# Reshaping a nanobody against a Trm112 family protein

The target is a Trm112 family protein from Planctomycetota, possibly a single domain of it. The site is made mostly of loops.

Target sequence: MTHRKTNPLQRVIDLELLQLLCCPVDRSPLHEAGPDLLNAINEAIQKNALYTLSGRPVQKQVHGVLVRRDNSVGYLIHDFIPALIGEEGVDLAPFERVSLS

Starting nanobody (VHH): QVQLQESGGGLVQAGGSLRLSCAVSGITDSNYNAYWYRQAPGKQRELVAIITRGGSTHYADSAKGRFTISRDNTKNTVYLQMDNLKPEDTAVYYCNARRSFRSYWGQGTQVTVSS

Computed backbone of the complex, before any changes:
């Protein structure tokens, strides 16, 4: 199945809505991932190499990622709907080199 | 507090074998999924193998047929048996445990495979 390329300059979540969202675990603020992190996450999904914190494999490409302030956890956006559930978070440590850029 | 400590890394010639261990402390039950990752210099950390709390295993393509992840819940230890090692397996290997919305990492152990 071909992945539809995401426009790296286009936000998935409206900024006013984003200000109302927080991490469901520690209530930290969230920001939307830039294109490099989004691409790296979709590449990991393509390789069947991305798992949620609960251990569920992530199998569908994502349209965006909401990143916790500490850059350690991301919440996936499928079909423009963010999955703000603690179990559905993904550990971002494997992407640390991408996140810093 | 949760601590993960990897051991068993070292220098080995191509074709050789190593067994990595990850001692998990601070988790009082075995209710966690465990992962091995590796990171070569200048590259992103990549998934190698997974073992779930129920014992199911999954492997990256680079590891299939050569590496075996296992766990011993009585010792609270996760293992990575690495056979037929190649120079491209040279990396720091990290243990990772995930439970209850938390993710814990060890400090890593160096594996170096000489040609």
């Amino acid at each position: 199945m071909t992945h539809r390329k995401t426009n790296p300059l286009q936000r998935v979540i409206d900024l006013e809505l984003l200000q109302l969202l927080c991490c469901p675990v520690d209530r930290s603020p969230l920001h939307e991932a830039g294109p490099d992190l989004l691409n790296a996450i979709n590449e990991a999904i393509q390789k069947n190499a991305l798992y949620t914190l609960s251990g569920r494999p992530v199998q569908k490409q994502v349209h965006g990622v909401l990143v916790r302030r500490d850059n350690s956890v991301g919440y996936l956006i499928h079909d423009f709907i963010p999955a703000l559930i603690g179990e559905e978070g993904v550990d971002l440590a494997p992407f640390e080199r991408v996140s810093l850029s | 507090q949760v601590q993960l400590q990897e051991s068993g890394g070292g220098l080995v010639q191509a074709g050789g074998s190593l067994r990595l261990s990850c001692a998990v402390s601070g988790i009082t039950d075995s209710n966690y999924n465990a992962y091995w990752y590796r990171q070569a210099p200048g590259k992103q950390r990549e998934l190698v193998a997974i073992i779930t709390r129920g014992g199911s295993t999954h492997y990256a393509d680079s590891a299939k047929g050569r590496f075996t992840i296992s766990r011993d819940n009585t010792k609270n230890t996760v293992y990575l048996q690495m056979d037929n090692l190649k120079p491209e397996d040279t990396a720091v290997y990290y243990c990772n445990a995930r439970r209850s919305f938390r993710s814990y990492w060890g400090q890593g152990t160096q594996v170096t495979v000489s040609s």

On the target, the site spans Asn48 to Gly55 and Asp91 to Val98, together with Val25 and the helical Gly86 and Glu87. Numbering runs sequentially along each chain, without an antibody scheme.

All structures and outcomes here come from computation, and no affinity has been measured. Each mutant is built on and compared with the best design so far, called the reference.

## 1. N96D and R98N

Q: In the binder's CDR3, Asn96 grazes target Asp91, while Arg98 hydrogen-bonds to the backbone of target Tyr51 and rests against Leu53. What do N96D and R98N do?

A: Predicted binding is far weaker, and no reliable pose emerges. Asparagine probably lacks arginine's reach, and aspartate may repel target Asp91.

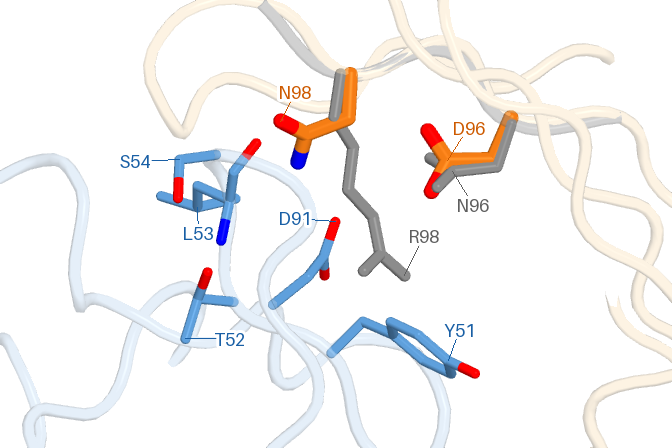
R98N and N96D overlaid on the reference pose, with old side chains gray, new ones orange, and target residues, including Tyr51, Leu53 and Asp91, blue. Throughout, dashed lines are the polar contacts of just the one model drawn; the text goes by what most predictions agree on, which may be fewer bonds.

## 2. R98M and S103P

Q: Binder Arg98 bonds to the target's Tyr51 backbone, and binder Ser103 to target Asp91. How do R98M and S103P fare?

A: The mutant comes out far behind in the prediction, its placement uncertain. Neither new side chain can donate a hydrogen bond, and proline may also distort CDR3.

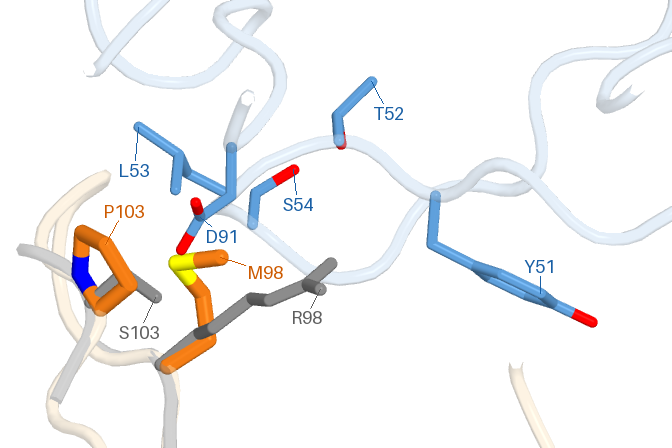
R98M and S103P overlaid on the reference pose near target Tyr51, Leu53 and Asp91.

## 3. R99N and R102K

Q: Arg99 and Arg102 in CDR3 make no lasting contact with the target. Do R99N and R102K matter?

A: The mutant is predicted to bind worse and has no dependable pose. The contacts do not explain why.

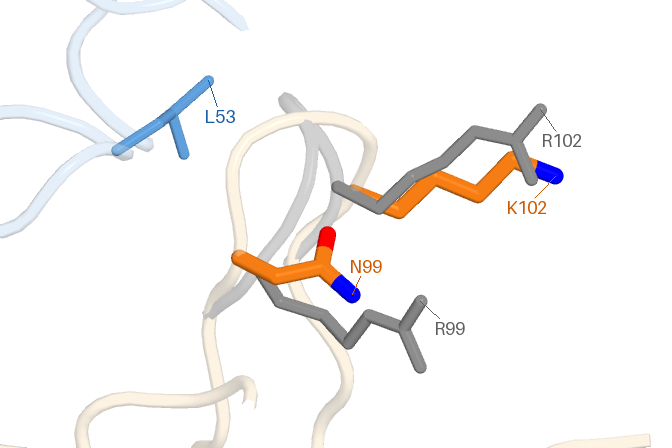
R99N and R102K overlaid on the reference pose, with target Leu53.

## 4. Y35W and I50P

Q: Tyr35 in CDR1 brushes target Tyr51, Thr52 and Gly55, and Ile50 in CDR2 lies against that same tyrosine. What follows from Y35W and I50P?

A: This mutant is expected to be a far stronger binder and becomes the reference. Binder Trp35 packs against target Tyr51 and Gly55, while binder Pro50 keeps the tyrosine contact. The two rings may fit this loop more snugly, though neither can be credited alone.

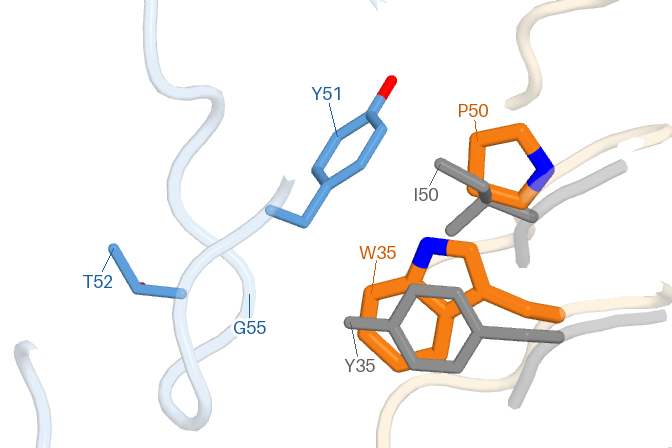
Y35W and I50P with target Tyr51, Thr52 and Gly55.

## 5. P50N and N96L

Q: Binder Pro50 sits against target Tyr51, and binder Asn96 just reaches target Asp91. What about P50N and N96L?

A: Predicted binding is much weaker, without a trustworthy pose. A polar amide may suit the tyrosine ring poorly, as may a greasy leucine the charged aspartate.

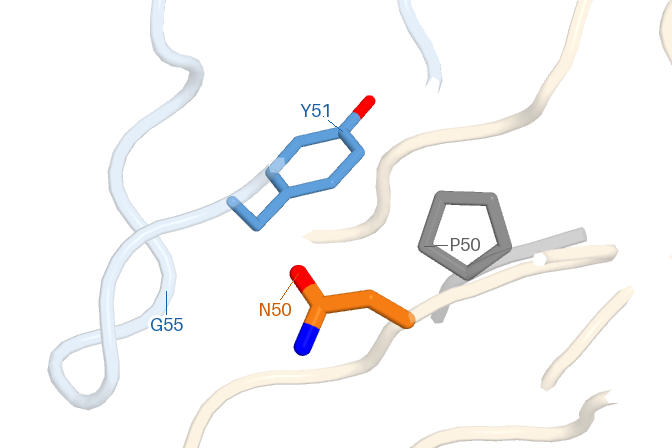
P50N with target Tyr51 and Gly55.

## 6. N96K

Q: Binder Asn96 lightly touches target Asp91. What happens when N96K puts a positive charge there?

A: The mutant is predicted to bind far worse and cannot be placed reliably. Opposite charges can attract, but lysine may be too long for this position.

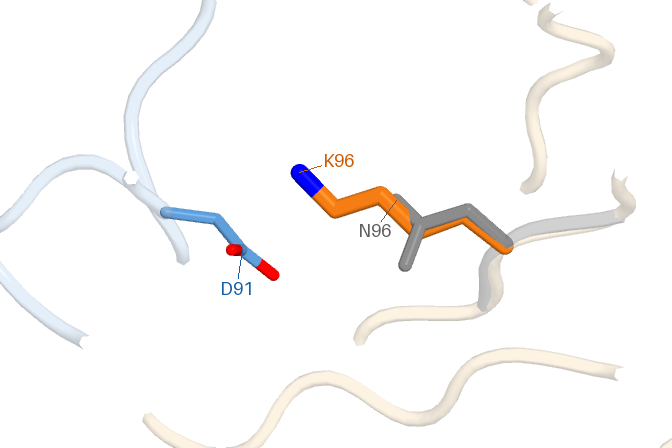
N96K overlaid on the reference pose beside target Asp91.

## 7. P50V and F101I

Q: Binder Pro50 meets target Tyr51, while Phe101 in CDR3 covers target Val25, Gly86 and Glu87. How do P50V and F101I compare?

A: They come out far behind in the prediction, with no settled pose. Both replacements are nonpolar, so shape or backbone geometry is the likelier cause.

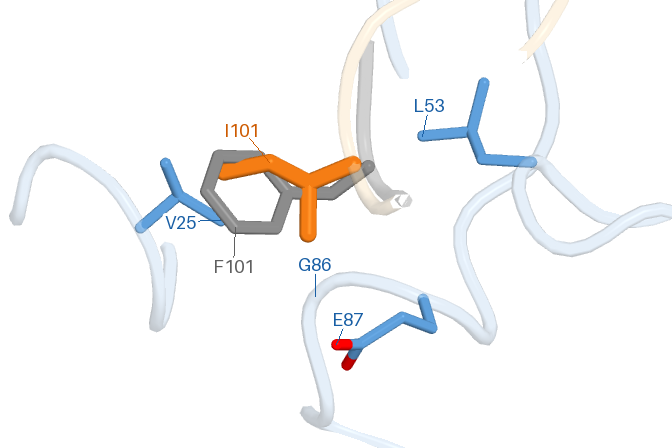
F101I overlaid on the reference pose near target Val25, Gly86 and Glu87.

## 8. H58L and S100T

Q: His58 in CDR2 skims target Tyr51, and Ser100 in CDR3 skims target Leu53, Ser54 and Glu87. What do H58L and S100T bring?

A: The mutant is expected to be a much weaker binder, and its pose is uncertain. Such faint contacts leave the loss unexplained.

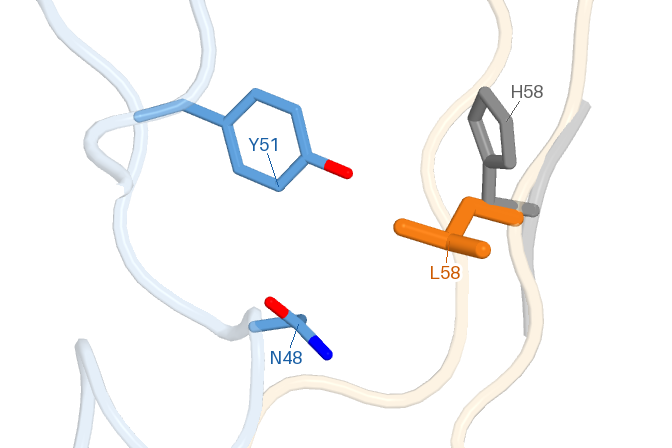
H58L overlaid on the reference pose near target Asn48 and Tyr51.

## 9. P50A and R98I

Q: Binder Pro50 leans on target Tyr51. In this reference, binder Arg98 bonds to the backbone of target Tyr51 and Thr52 and lies along Leu53. What is the effect of P50A and R98I?

A: Predicted binding is far weaker, with no credible placement. Isoleucine cannot supply those hydrogen bonds, and alanine probably offers the tyrosine less surface.

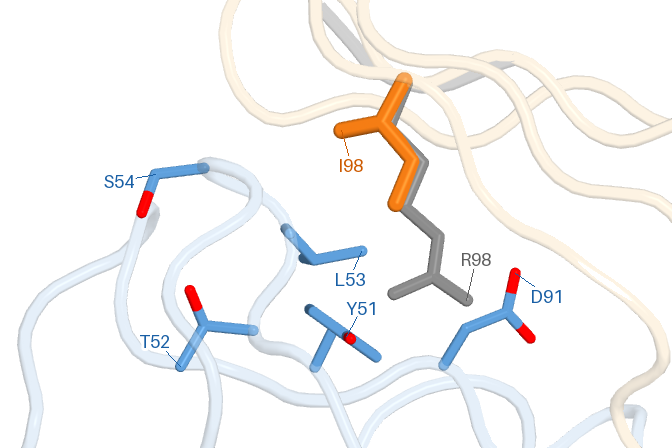
R98I overlaid on the reference pose near target Tyr51, Thr52 and Leu53.

## 10. W35F

Q: Binder Trp35 presses against target Tyr51 and Gly55. How does the smaller ring of W35F fare?

A: The mutant is predicted to bind better and becomes the reference. Binder Phe35 keeps the packing with target Tyr51 but loses that with Gly55. A compact, nonpolar aromatic ring may fit more easily beside the tyrosine.

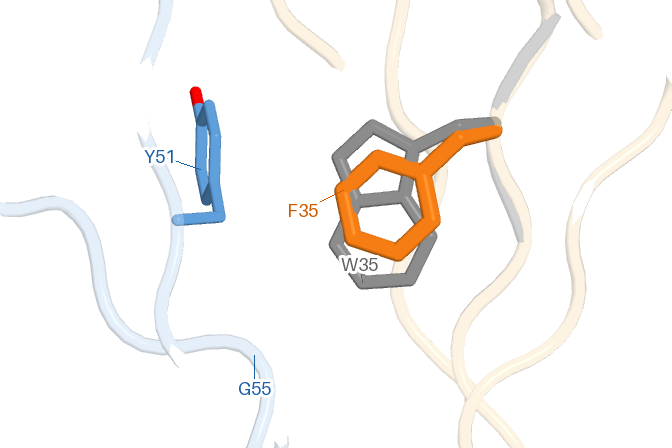
W35F with target Tyr51 and Gly55.

## 11. R98N

Q: Binder Arg98 still holds the backbone of target Tyr51 and Thr52 and contacts Leu53. What does R98N do alone?

A: It comes out far behind in the prediction, lacking a reliable pose. This isolated replacement suggests that polarity is not enough, and that arginine's length and guanidinium group are needed to engage the loop.

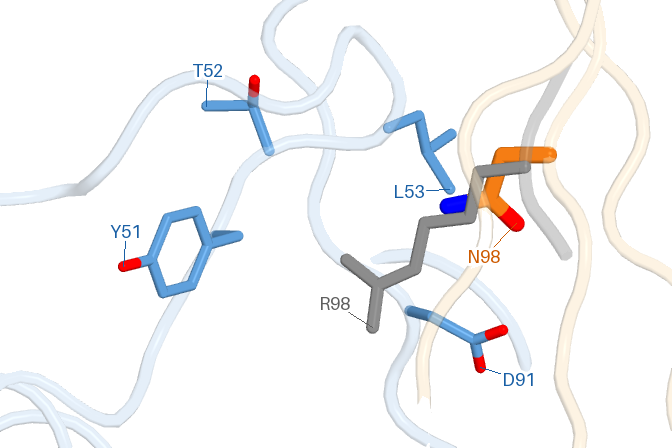
R98N with target Tyr51, Thr52, Leu53 and Asp91.

## 12. N96M

Q: Binder Asn96 sits at the edge of target Asp91. What about the uncharged replacement N96M?

A: The mutant is expected to be a far weaker binder, with its placement unresolved. Taken with lysine, methionine suggests that this position suits a short polar side chain, perhaps to support CDR3.

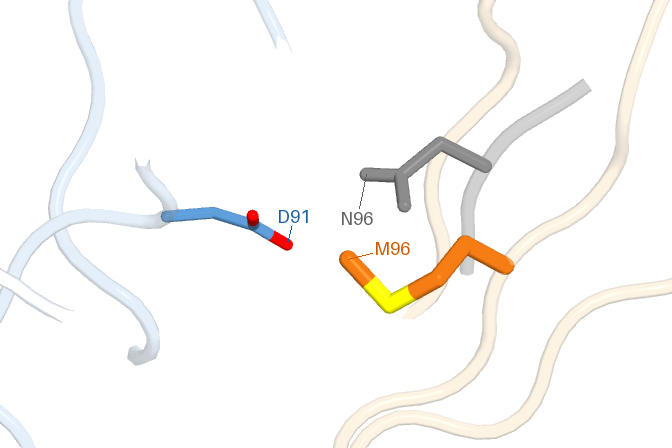
N96M beside target Asp91.

## 13. F35L and P50L

Q: Binder Phe35 and Pro50 both rest on target Tyr51. What changes with F35L and P50L?

A: Predicted binding is much weaker. Binder Leu50 still meets target Tyr51, and binder His58 now packs there too, but Leu35 has no consistent target contact. The added packing apparently cannot make up for losing the rings.

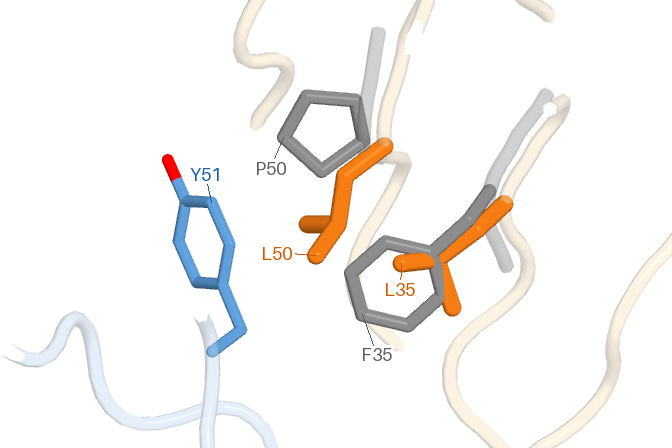
P50L and F35L with target Tyr51.

## 14. F35H and S103R

Q: Binder Phe35 contacts target Tyr51, while binder Ser103 nestles against target Asp91 and hydrogen-bonds to it. How do F35H and S103R fare?

A: The mutant is predicted to bind much worse, and no clear pose emerges. Histidine may be too polar for the tyrosine contact, or arginine too bulky for serine's place.

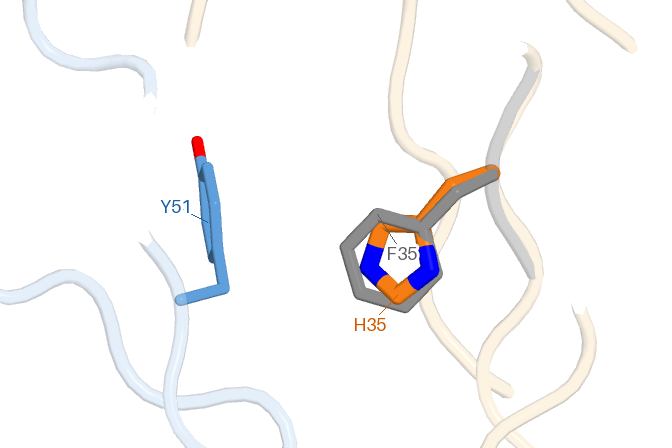
F35H overlaid on the reference pose beside target Tyr51.

## 15. P50W and F101L

Q: Binder Pro50 touches target Tyr51, and binder Phe101 lies over target Val25, Gly86 and Glu87. What follows from P50W and F101L?

A: The pair comes out far behind in the prediction, without a dependable pose. Tryptophan may crowd the tyrosine, although leucine's share cannot be separated.

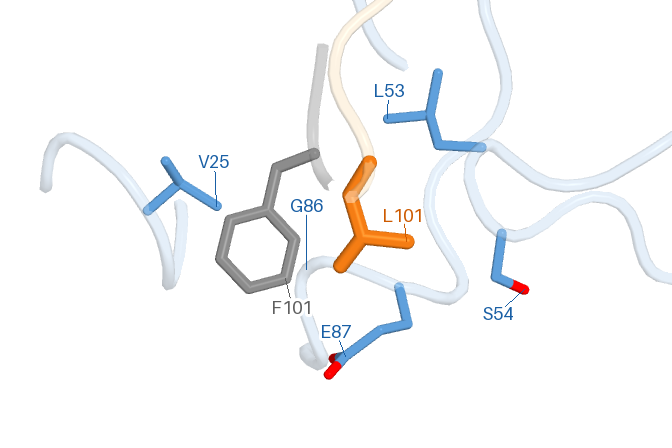
F101L overlaid on the reference pose near target Val25, Gly86 and Glu87.

## 16. S100D and F101V

Q: Binder Ser100 grazes target Leu53 and Ser54, and binder Phe101 covers target Val25, Gly86 and Glu87. What do S100D and F101V do?

A: Predicted binding is stronger, making this mutant the reference. Binder Val101 reaches the same target residues as phenylalanine, while Asp100 makes no persistent contact. A small hydrophobic group seems sufficient here, but the contacts do not reveal which replacement brings the gain.

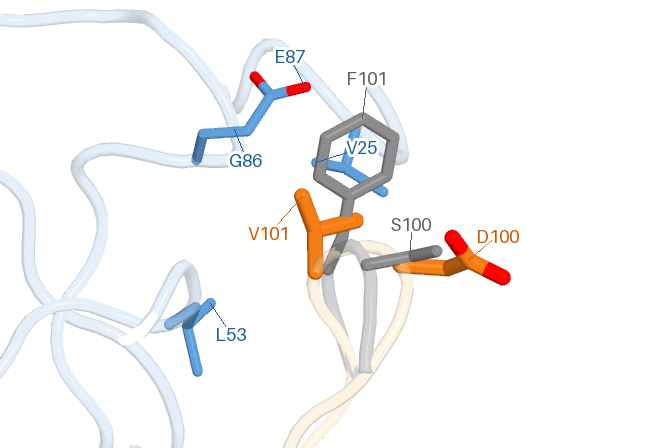
F101V and S100D with target Val25, Leu53, Gly86 and Glu87.

## 17. P50D

Q: Binder Pro50 remains against target Tyr51. What is the effect of P50D?

A: The mutant is expected to be a far weaker binder and has no convincing pose. Burying a charge beside the tyrosine is probably costly, and proline's backbone constraint is also lost.

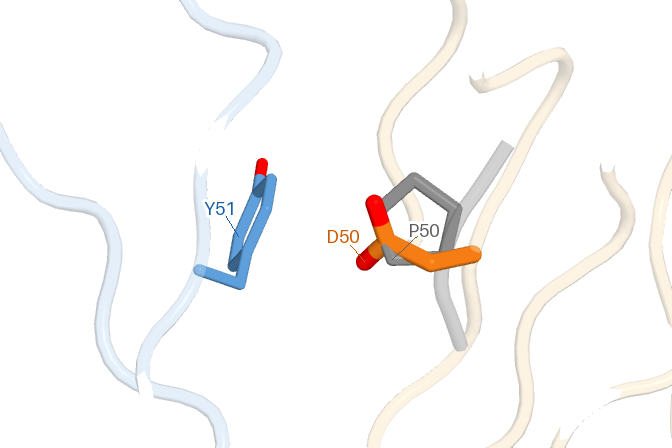
P50D overlaid on the reference pose beside target Tyr51.

## What the predictions favor

The best design is mutant 16, which carries Y35F, I50P, S100D and F101V. It is predicted to bind far better than the start, with a confidently modelled interface.

Final sequence: QVQLQESGGGLVQAGGSLRLSCAVSGITDSNYNAFWYRQAPGKQRELVAPITRGGSTHYADSAKGRFTISRDNTKNTVYLQMDNLKPEDTAVYYCNARRDVRSYWGQGTQVTVSS

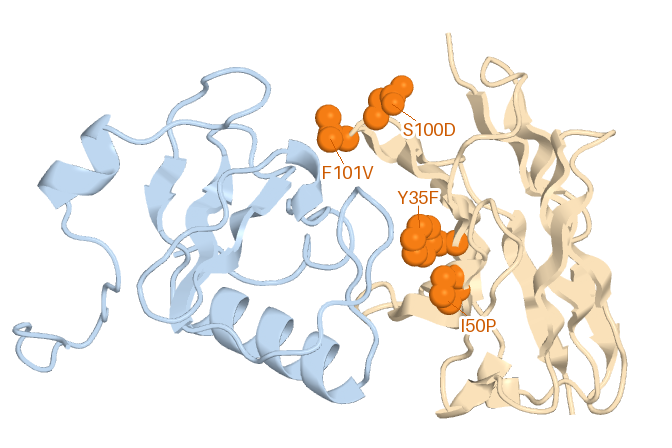
The whole final complex, with the target pale blue, the binder pale orange, and side chains that differ from the start as orange spheres.

Around target Tyr51, the predictions favor compact nonpolar packing from binder Phe35, Leu47 and Pro50. That loop's backbone takes hydrogen bonds from binder Asn33 and the long Arg98. Valine at binder position 101, tested only alongside Asp100, suffices for target Val25, Gly86 and Glu87.

Target Asp91 hydrogen-bonds with binder Ser103 and Trp105. The unvaried framework also contributes: binder Tyr37, Arg45 and Trp105 pack against target Pro94, binder Gln44 meets target Val98, and binder Arg45 forms a salt bridge with target Glu96.

In the binder, the predictions most directly disfavor asparagine at 98, long side chains at 96 and aspartate at 50. Every other mutant that loses Pro50, Asn96, Arg98 or Ser103 also falls far behind, though each carries a second replacement. Even residues with little target contact, such as Asn96, are best changed with caution.